Editing a nanobody against an FMN reductase

An aspartate on one of the target's helices sat in the middle of this site, hydrogen-bonded to the backbone of a binder loop. The target was an FMN reductase from Thermodesulfobacteriota, possibly one domain of it, and the binder was a 122-residue nanobody. Every structure and every effect on binding described here was computed, not measured.

Target sequence: MKICTLLGSAKKKGNTGTALGWIEAELESLGHEVARIHLNNTSIHGCLGCAKCRENPDEIACVQKDEALDVMERMILSDGVLFASPIYFWGFPAQMKLLIDRCFSLVTNYHKPGHTSLMEGKRVGLLVTGGDAFEQNAEGMFTAFERFADFLLARKQGGLYLAGCSDPSAFSDVEKEKAVALARSLVG

Starting binder: QVQLQESGGGLVQPGGSLRLSCSASGSGERIIPMGWYRQALGKQRELVANIFTGGLADYIDSVKGRFTISRDNAKNMVYLQMNSLKPEDTAVYFCNAVARSLANRRKINEYWGQGTQVTVSS

Folding the sequences together gives this model.
Amino acid sequence: MKICTLLGSAKKKGNTGTALGWIEAELESLGHEVARIHLNNTSIHGCLGCAKCRENPDEIACVQKDEALDVMERMILSDGVLFASPIYFWGFPAQMKLLIDRCFSLVTNYHKPGHTSLMEGKRVGLLVTGGDAFEQNAEGMFTAFERFADFLLARKQGGLYLAGCSDPSAFSDVEKEKAVALARSLVG
Amino acid sequence: QVQLQESGGGLVQPGGSLRLSCSASGSGERIIPMGWYRQALGKQRELVANIFTGGLADYIDSVKGRFTISRDNAKNMVYLQMNSLKPEDTAVYFCNAVARSLANRRKINEYWGQGTQVTVSS
């Protein structure tokens, strides 16, 4: 399969990037093609709320011609997309949320007959890293992702929250095995 | 359907430069990435570079810093500027495009040019 990974952290080699690296290595060992996009290196602006993309359901019709289009084009050419980010303030970091909001342009007729998506049937998964436990911290983020995946008509292939102490050196083989399990779930 | 036509290949000395061009023509499809693959004699075809409609580009490591891919969406053109050429860059270079059907939006088609020879020798 062709797998697109989206890294929403500022650091390439922080906790999120390290855990994502384990997932990518497992996917490659299973014979899948993997391509990472580091969203912090992209120029993506916020959704204007203009609804002009609603006028053309068969393409990505956003009027803003920035790198969000390129990222979304990569997503629709892939068989699966893994969203990987730290948790900031109980939710997605700004750079990841910018992309998520722009994905409104991928879907037509939400809540209506003829609900369609350019992501329909594609596999999606979520990797999140944070300092705190999952409870009273990440539940809302994972619920929001589930709703986003349903909006896209995507196949939900799992999610993983990794609580880190302070840096990647605090991770053990337990976290790595969980990351490997998410990789296998994404393509299973 | 999309048809691709390459140009700009040729013979050049090591350290020289070439610029490849590829034009895309046809209707009924939206071209998403365009790019270049190459095939040396007796080897498998390999990706060199590709570029998406907004300018996001990928390169293989062996050409980074020497090759630059660019795209003119209005003309449906893609270009590969090849600098500091080496004998190991000798290959047939193929233009590639991936397109989505406008009539069946889930149908993805891949297209190839006929190839253009690049030869780097003293």
């Amino acid at each position: 399969m062709k797998i697109c990974t989206l890294l929403g952290s500022a650091k390439k080699k922080g906790n999120t990037g390290t855990a994502l690296g384990w997932i990518e290595a497992e996917l490659e060992s299973l014979g899948h093609e993997v391509a990472r996009i580091h969203l912090n290196n992209t120029s993506i602006h916020g959704c204007l709320g203009c609804a002009k993309c609603r006028e053309n359901p068969d393409e990505i019709a956003c009027v803003q011609k920035d790198e969000a289009l390129d990222v979304m084009e990569r997503m629709i050419l892939s068989d699966g997309v893994l969203f990987a980010s730290p948790i900031y303030f109980w939710g997605f970091p700004a750079q990841m949320k910018l992309l998520i909001d722009r994905c409104f342009s991928l879907v037509t007729n939400y809540h209506k007959p003829g609900h369609t998506s350019l992501m329909e049937g594609k596999r999606v998964g979520l990797l999140v890293t944070g300092g705190d436990a999952f409870e009273q911290n990440a539940e809302g983020m994972f619920t929001a992702f589930e709703r986003f995946a349903d909006f896209l008509l995507a196949r939900k292939q799992g999610g993983l929250y990794l609580a880190g102490c302070s840096d990647p050196s605090a991770f053990s083989d337990v976290e790595k095995e969980k990351a490997v399990a998410l990789a296998r779930s994404l393509v299973g | 359907q999309v048809q691709l036509q390459e140009s700009g290949g040729g013979l050049v000395q090591p350290g020289g430069s070439l610029r490849l061009s590829c034009s895309a023509s046809g209707s009924g499809e939206r071209i998403i990435p365009m790019g270049w693959y190459r095939q040396a004699l007796g080897k498998q075809r390999e990706l060199v570079a590709n570029i998406f409609t907004g300018g996001l580009a990928d390169y293989i490591d062996s050409v980074k810093g020497r090759f630059t891919i660019s795209r003119d969406n209005a003309k449906n053109m893609v270009y590969l500027q090849m600098n500091s050429l080496k004998p190991e860059d000798t290959a047939v270079y193929f233009c590639n495009a991936v397109a989505r059907s406008l009539a069946n939006r889930r149908k993805i088609n891949e297209y190839w040019g006929q190839g253009t020879q690049v030869t780097v020798s003293s």

Residues are numbered sequentially along each chain, not by an antibody scheme. The central aspartate was Asp70, followed along the target's helix by Glu73, Arg74 and Leu77. The binder's CDR2 loop lay against this stretch, while CDR1 and CDR3 flanked Leu77 and reached neighbouring target loops. Each variant was made from the best design so far, called the incumbent, and compared with it.

1. One would expect the variant with Leu56Met and Leu102Arg to bind more tightly than the starting design. In CDR2, Leu56 had touched only the target's Asp70; methionine kept that contact and its backbone hydrogen bond while extending to Glu67 and Arg74. In CDR3, Leu102 had no lasting contact, and arginine just grazed the target's Asp58. Methionine's reach was a plausible cause, though the edits were not separated. Both entered the incumbent.

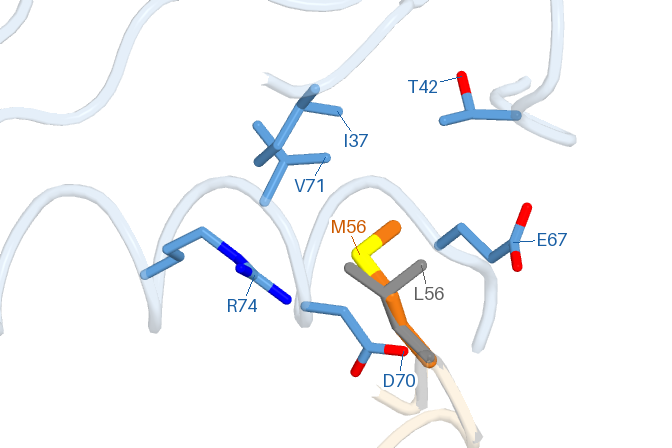
Leu56Met near the target's Glu67, Asp70 and Arg74, with the old side chain gray, the new one orange and target residues blue. Throughout, dashed lines are the polar contacts of just the one model drawn; the text counts only contacts that most of the models share.

2. With Val98Ile, the predicted association seemed to hold. Valine in CDR3 had rested against the target's Leu77, and isoleucine, although larger, only brushed it. The extra carbon apparently bought no useful hydrophobic contact, and the incumbent stayed.

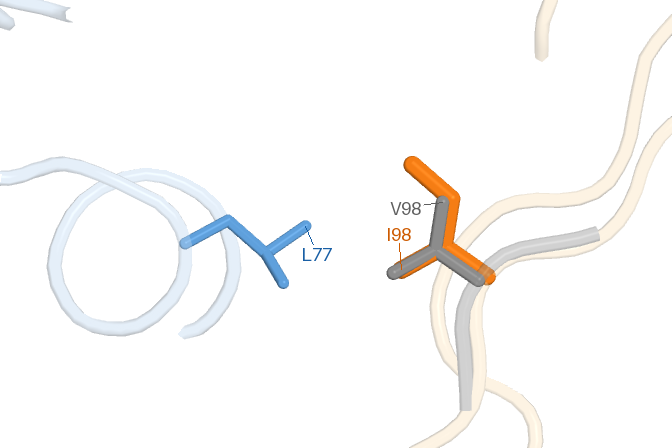
Val98Ile beside the target's Leu77.

3. For Arg106Lys, the predicted call was no real change in binding. The CDR3 arginine had formed a salt bridge with the target's Glu120, which lysine scarcely reached, and the binder's Phe52 also lost touch with Leu77. The bridge therefore seemed dispensable. The edit was not kept.

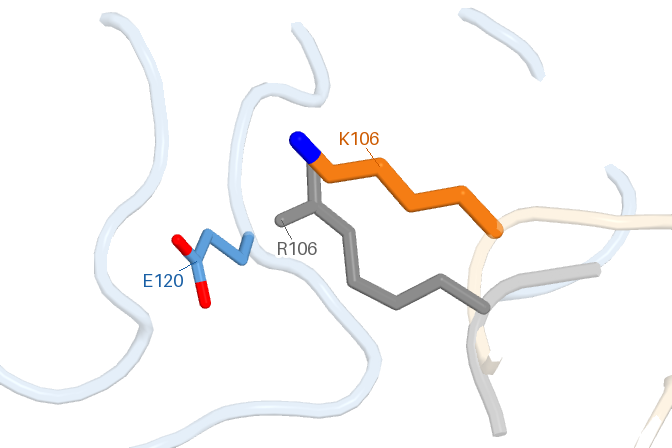
Arg106Lys beside the target's Glu120.

4. Carrying Arg100Gln and Arg106Gln, the binder was predicted to bind much as before. In CDR3, Arg100 had hydrogen-bonded to the backbone of the target's Asp58 and touched Leu118; glutamine only skimmed Ile76, Leu118 and Lys122. Gln106 traded the Glu120 salt bridge for a hydrogen bond to the target's Gly121 backbone. Removing both positive charges was apparently tolerated, but the incumbent stood.

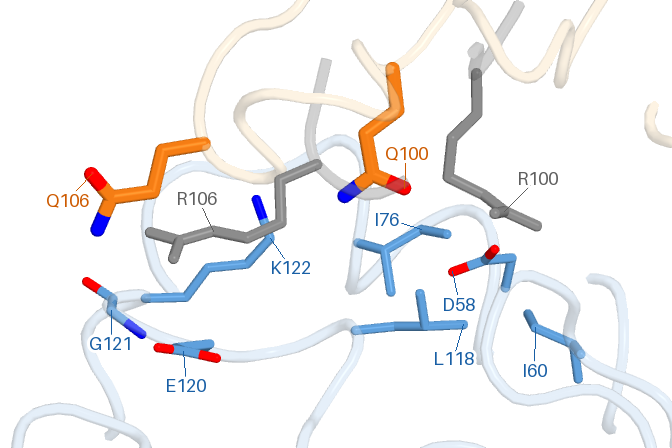
Arg100Gln and Arg106Gln among the target's Asp58, Leu118, Glu120 and Gly121.

5. Arg106Tyr produced equivalent binding in the prediction. Tyrosine lay against the target's Glu120 and offered a hydrogen bond in place of the salt bridge. Elsewhere, the binder's Arg105 gained a salt bridge with the target's Asp58, while its Phe52 slipped away from Leu77. These exchanges brought no net advantage, so Arg106 remained.

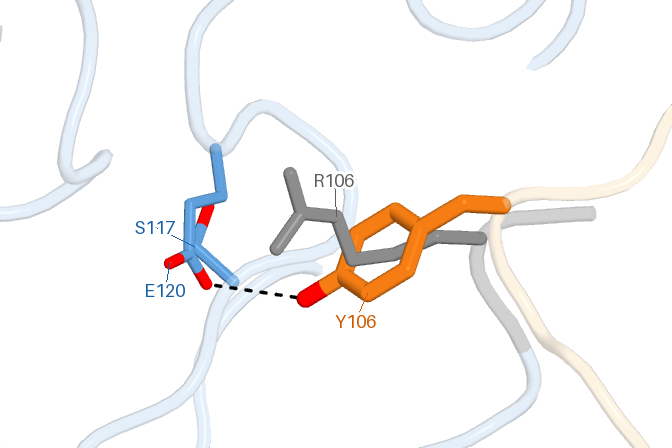
Arg106Tyr near the target's Ser117 and Glu120.

6. One would expect the variant with Arg30Phe and Phe52Val to bind far more weakly. Arg30 in CDR1 had formed a salt bridge with the target's Glu59, and Phe52 in CDR2 had spanned Asp70, Glu73, Arg74 and Leu77. The variant could not be placed reliably on the target, leaving no new contacts to interpret. Losing the charge, the broad ring or both could have been responsible. It was discarded.

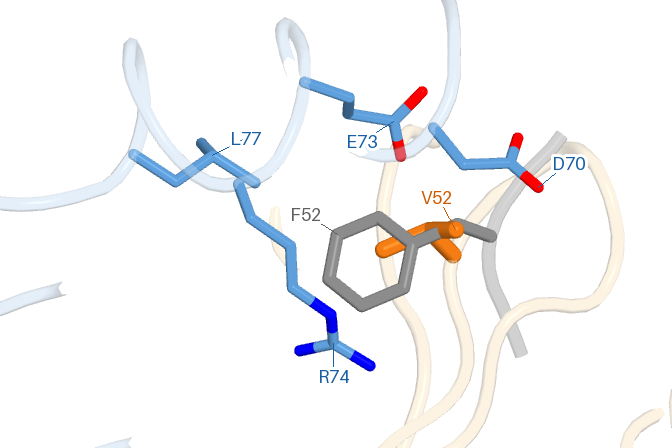
Phe52Val with the target's Asp70, Glu73, Arg74 and Leu77.

7. With Met56Ile, the predicted association deteriorated. Isoleucine kept the backbone bond to the target's Asp70 and still touched Glu67, but no longer reached Arg74. A new contact between the binder's Arg105 and the target's Asp58 did not compensate. This isolated edit suggested that a long, flexible side chain followed the helix better than a short, branched one. Met56 stayed.

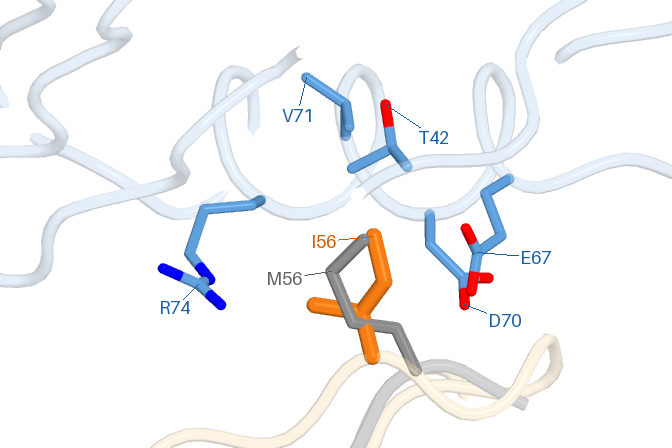
Met56Ile near the target's Glu67, Asp70, Val71 and Arg74.

8. For Gly54Met, the predicted call was enhanced binding. Glycine in CDR2 had offered only a backbone hydrogen bond to the target's Asp70. Methionine preserved it and lay across Lys65, Asp66, Leu69 and Asp70, probably covering surface that glycine had left bare. The binder's other contacts shifted too: Thr53 moved its hydrogen bonding from Glu73 to Asp70, Met56 reached Val71, and Arg100 left the target's Asp58 backbone for a salt bridge with Glu73. This variant became the incumbent.

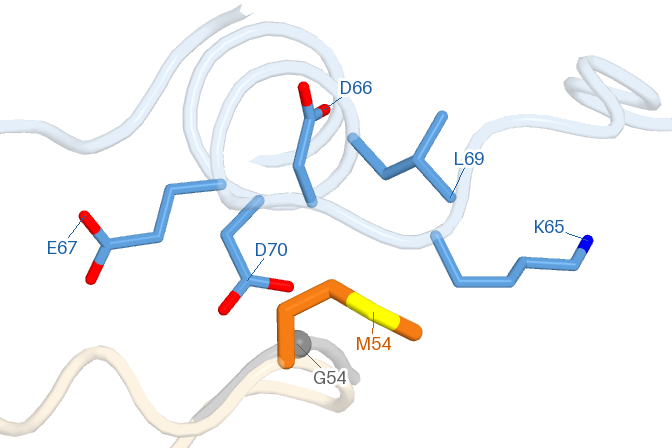
Gly54Met beside the target's Lys65, Asp66, Leu69 and Asp70.

9. Carrying Thr53Ser, the binder was expected to bind as before. Both residues hydrogen-bonded to the target's Asp70 through the CDR2 backbone, which would explain why threonine's methyl group was not missed. The incumbent was unchanged.

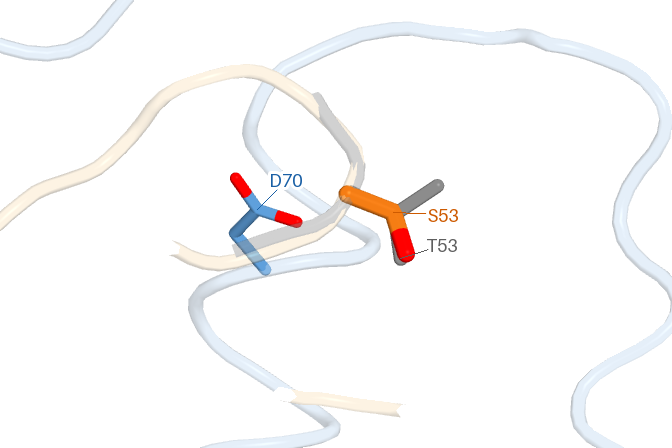
Thr53Ser beside the target's Asp70.

10. Met54Glu, Ala57Ser and Arg106Lys together produced equivalent predicted binding. Glutamate covered the same target residues as methionine and kept the backbone bond to Asp70, despite bringing negative charge to an acidic patch. Length may therefore have mattered more than hydrophobicity at position 54. Ser57 in CDR2 lost alanine's faint contact with the target's Arg74, and Lys106 gave up the Glu120 bridge. None was retained.

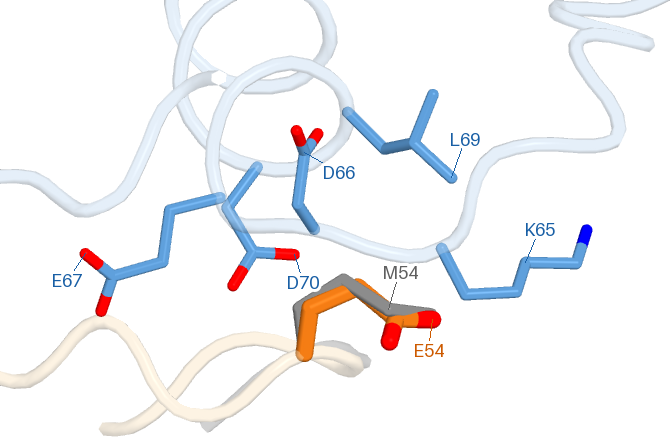
Met54Glu near the target's Lys65, Asp66, Leu69 and Asp70.

11. One would expect the variant with Met56Asn, Arg100Lys and Ile108Tyr to bind more weakly. Asparagine hydrogen-bonded to the target's Glu67 and Arg74 but lost methionine's snug contact with Glu67 and Val71. Lys100 exchanged the Glu73 salt bridge for a bond to the target's Asp58 backbone, while Tyr108 in CDR3 added Ile76 to isoleucine's contact with Leu77. Shortening residue 56 was a plausible cause, since exposed hydrogen bonds must compete with water, but it was not isolated here. The incumbent stood.

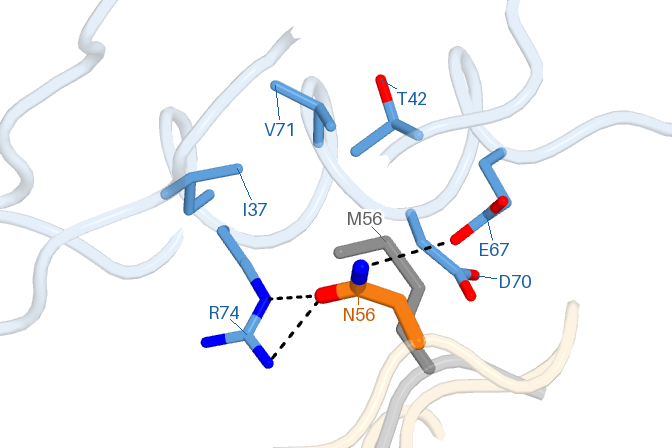
Met56Asn near the target's Glu67, Asp70, Val71 and Arg74.

12. With Phe52Leu and Met54Gly, the predicted association deteriorated sharply. Leucine still touched the target's Asp70 and Arg74, but not Glu73 or Leu77. Glycine surrendered the side-chain contacts around Leu69, and the binder's Arg100 lost its bridge to Glu73. Undoing the earlier gain at position 54 probably contributed, leaving leucine's share uncertain. The variant was dropped.

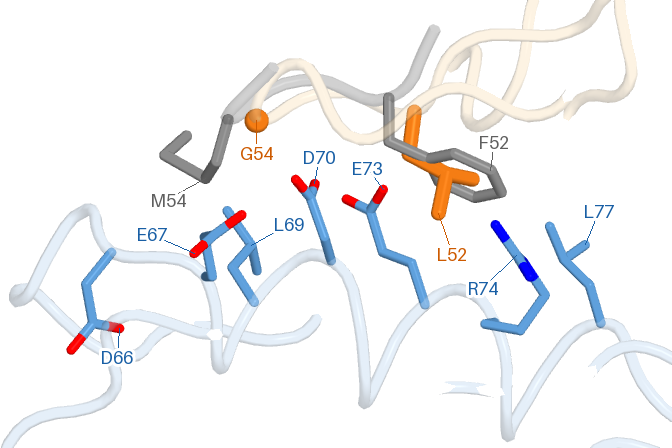
Phe52Leu and Met54Gly along the target's Asp66, Leu69, Asp70, Arg74 and Leu77.

13. For Phe52Tyr with Gly55Ala, the predicted call was no clear change. Tyrosine lay on the target's Asp70 and Arg74 and, like leucine, missed Glu73 and Leu77, so those contacts seemed inessential. Ala55 kept glycine's backbone bond to Asp70, and the binder's Thr53 gained a hydrogen bond to the same aspartate. A flat ring at position 52 may have been what counted. The incumbent remained.

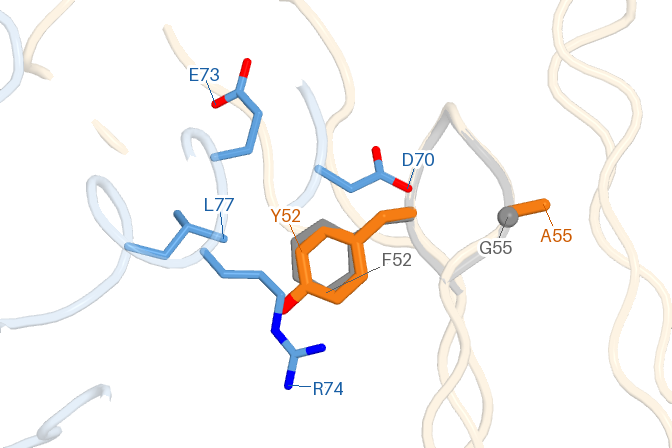
Phe52Tyr and Gly55Ala with the target's Asp70, Glu73, Arg74 and Leu77.

14. Carrying Phe52Gln and Arg102Ser, the binder was predicted to bind far less readily. Glutamine hydrogen-bonded to the target's Arg74 and the Asp70 backbone, but covered less of the helix than phenylalanine had. Arg102 had by then formed a salt bridge with the target's Glu59, which serine could not replace, and the binder's Arg100 lost its Glu73 bridge as well. Either edit could have driven the decline, and neither was kept.

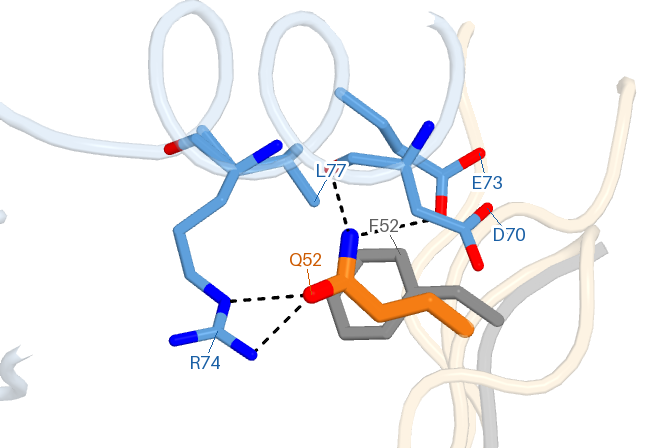
Phe52Gln with the target's Asp70, Glu73, Arg74 and Leu77.

15. Arg106Gly produced equivalent binding in the prediction. Removing the side chain abolished the salt bridge with the target's Glu120, and the binder's neighbouring Arg105 lost contact with Thr116 and Leu118. This edge of the interface seemed to contribute little. The incumbent was retained.

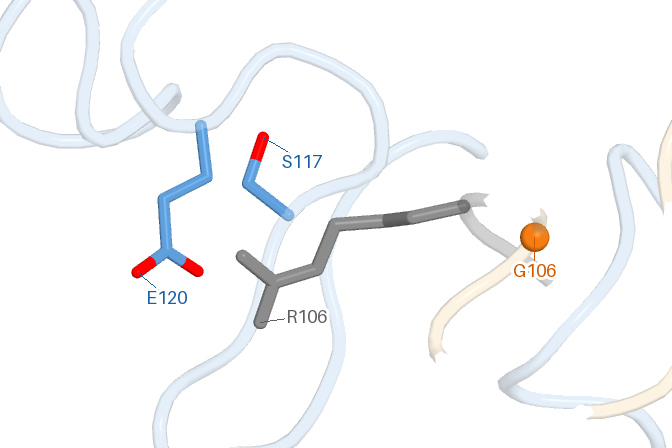
Arg106Gly near the target's Ser117 and Glu120.

16. One would expect the variant with Met54Gly and Ile108Arg to bind far more weakly. Glycine again uncovered the target's Lys65, Asp66 and Leu69. Arginine kept isoleucine's contact with the target's Leu77, adding a hydrogen bond to its backbone and a salt bridge with Asp79, while the binder's Phe52 lost Leu77 and its Thr53 lost Asp70. The new polar contacts apparently could not offset the losses, and arginine may have carried a cost of its own. The variant was set aside.

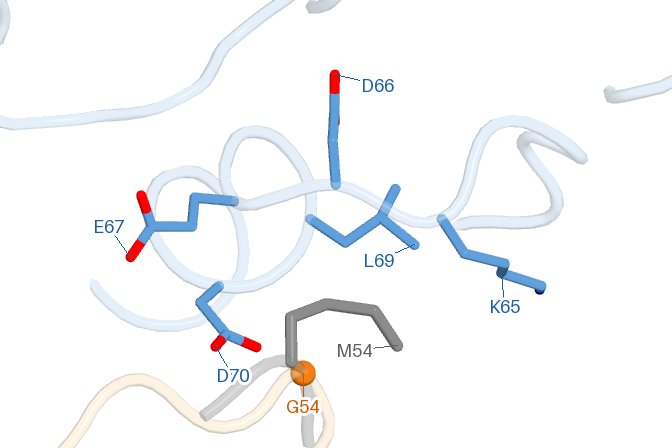
Met54Gly near the target's Lys65, Asp66, Leu69 and Asp70.

17. With Pro33Leu, Val98Ile and Arg106Lys, the predicted association improved. Leu33 in CDR1 touched the target's Leu77 more lightly than proline had, Ile98 brushed it just as valine had, and Lys106 maintained the Glu120 bridge. The binder's Arg105 gained contact with the target's Glu59. These small shifts did not explain the gain. Val98Ile and Arg106Lys had each been neutral on an earlier incumbent, but Pro33Leu was never tested alone and could not be given the credit. All three were carried forward.

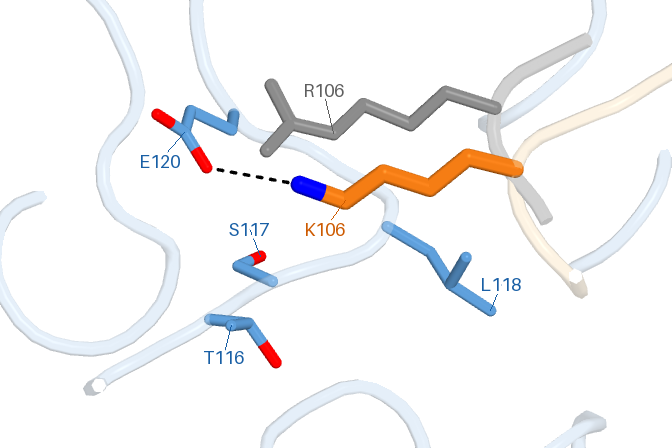
Arg106Lys near the target's Thr116, Ser117, Leu118 and Glu120.

That last variant was the best overall, with a confidently modelled interface and predicted binding far better than the starting design's. It carried Pro33Leu, Gly54Met, Leu56Met, Val98Ile, Leu102Arg and Arg106Lys.

Final binder: QVQLQESGGGLVQPGGSLRLSCSASGSGERIILMGWYRQALGKQRELVANIFTMGMADYIDSVKGRFTISRDNAKNMVYLQMNSLKPEDTAVYFCNAIARSRANRKKINEYWGQGTQVTVSS

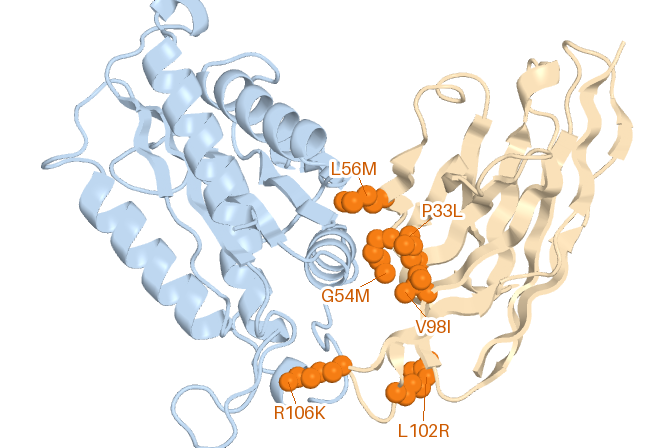
The final complex, with the target pale blue, the binder pale orange and side chains that differ from the start as orange spheres.

The predictions favored a binder whose backbone at positions 53 to 56 gripped the target's Asp70, with side chains spreading over the surrounding helix. The clearest preferences were for a long side chain at 54, methionine or apparently glutamate, and for methionine at 56. An aromatic ring at 52 also seemed favored, although every replacement there came with another edit.

Around that core, the best model placed the binder's Ile32 against the target's Glu73 and Leu77, and its Arg105 against the loops around Glu59 and Leu118. Salt bridges joined the binder's Arg30, Asp58 and Arg100 to the target's Glu59, Arg74 and Glu73, respectively, though their individual worth was not established. Position 106 accepted every residue tried. The predictions argued against glycine at 54, shorter side chains at 56 and nonaromatic residues at 52, and gave no support for trading close contact along the helix for extra polar bonds.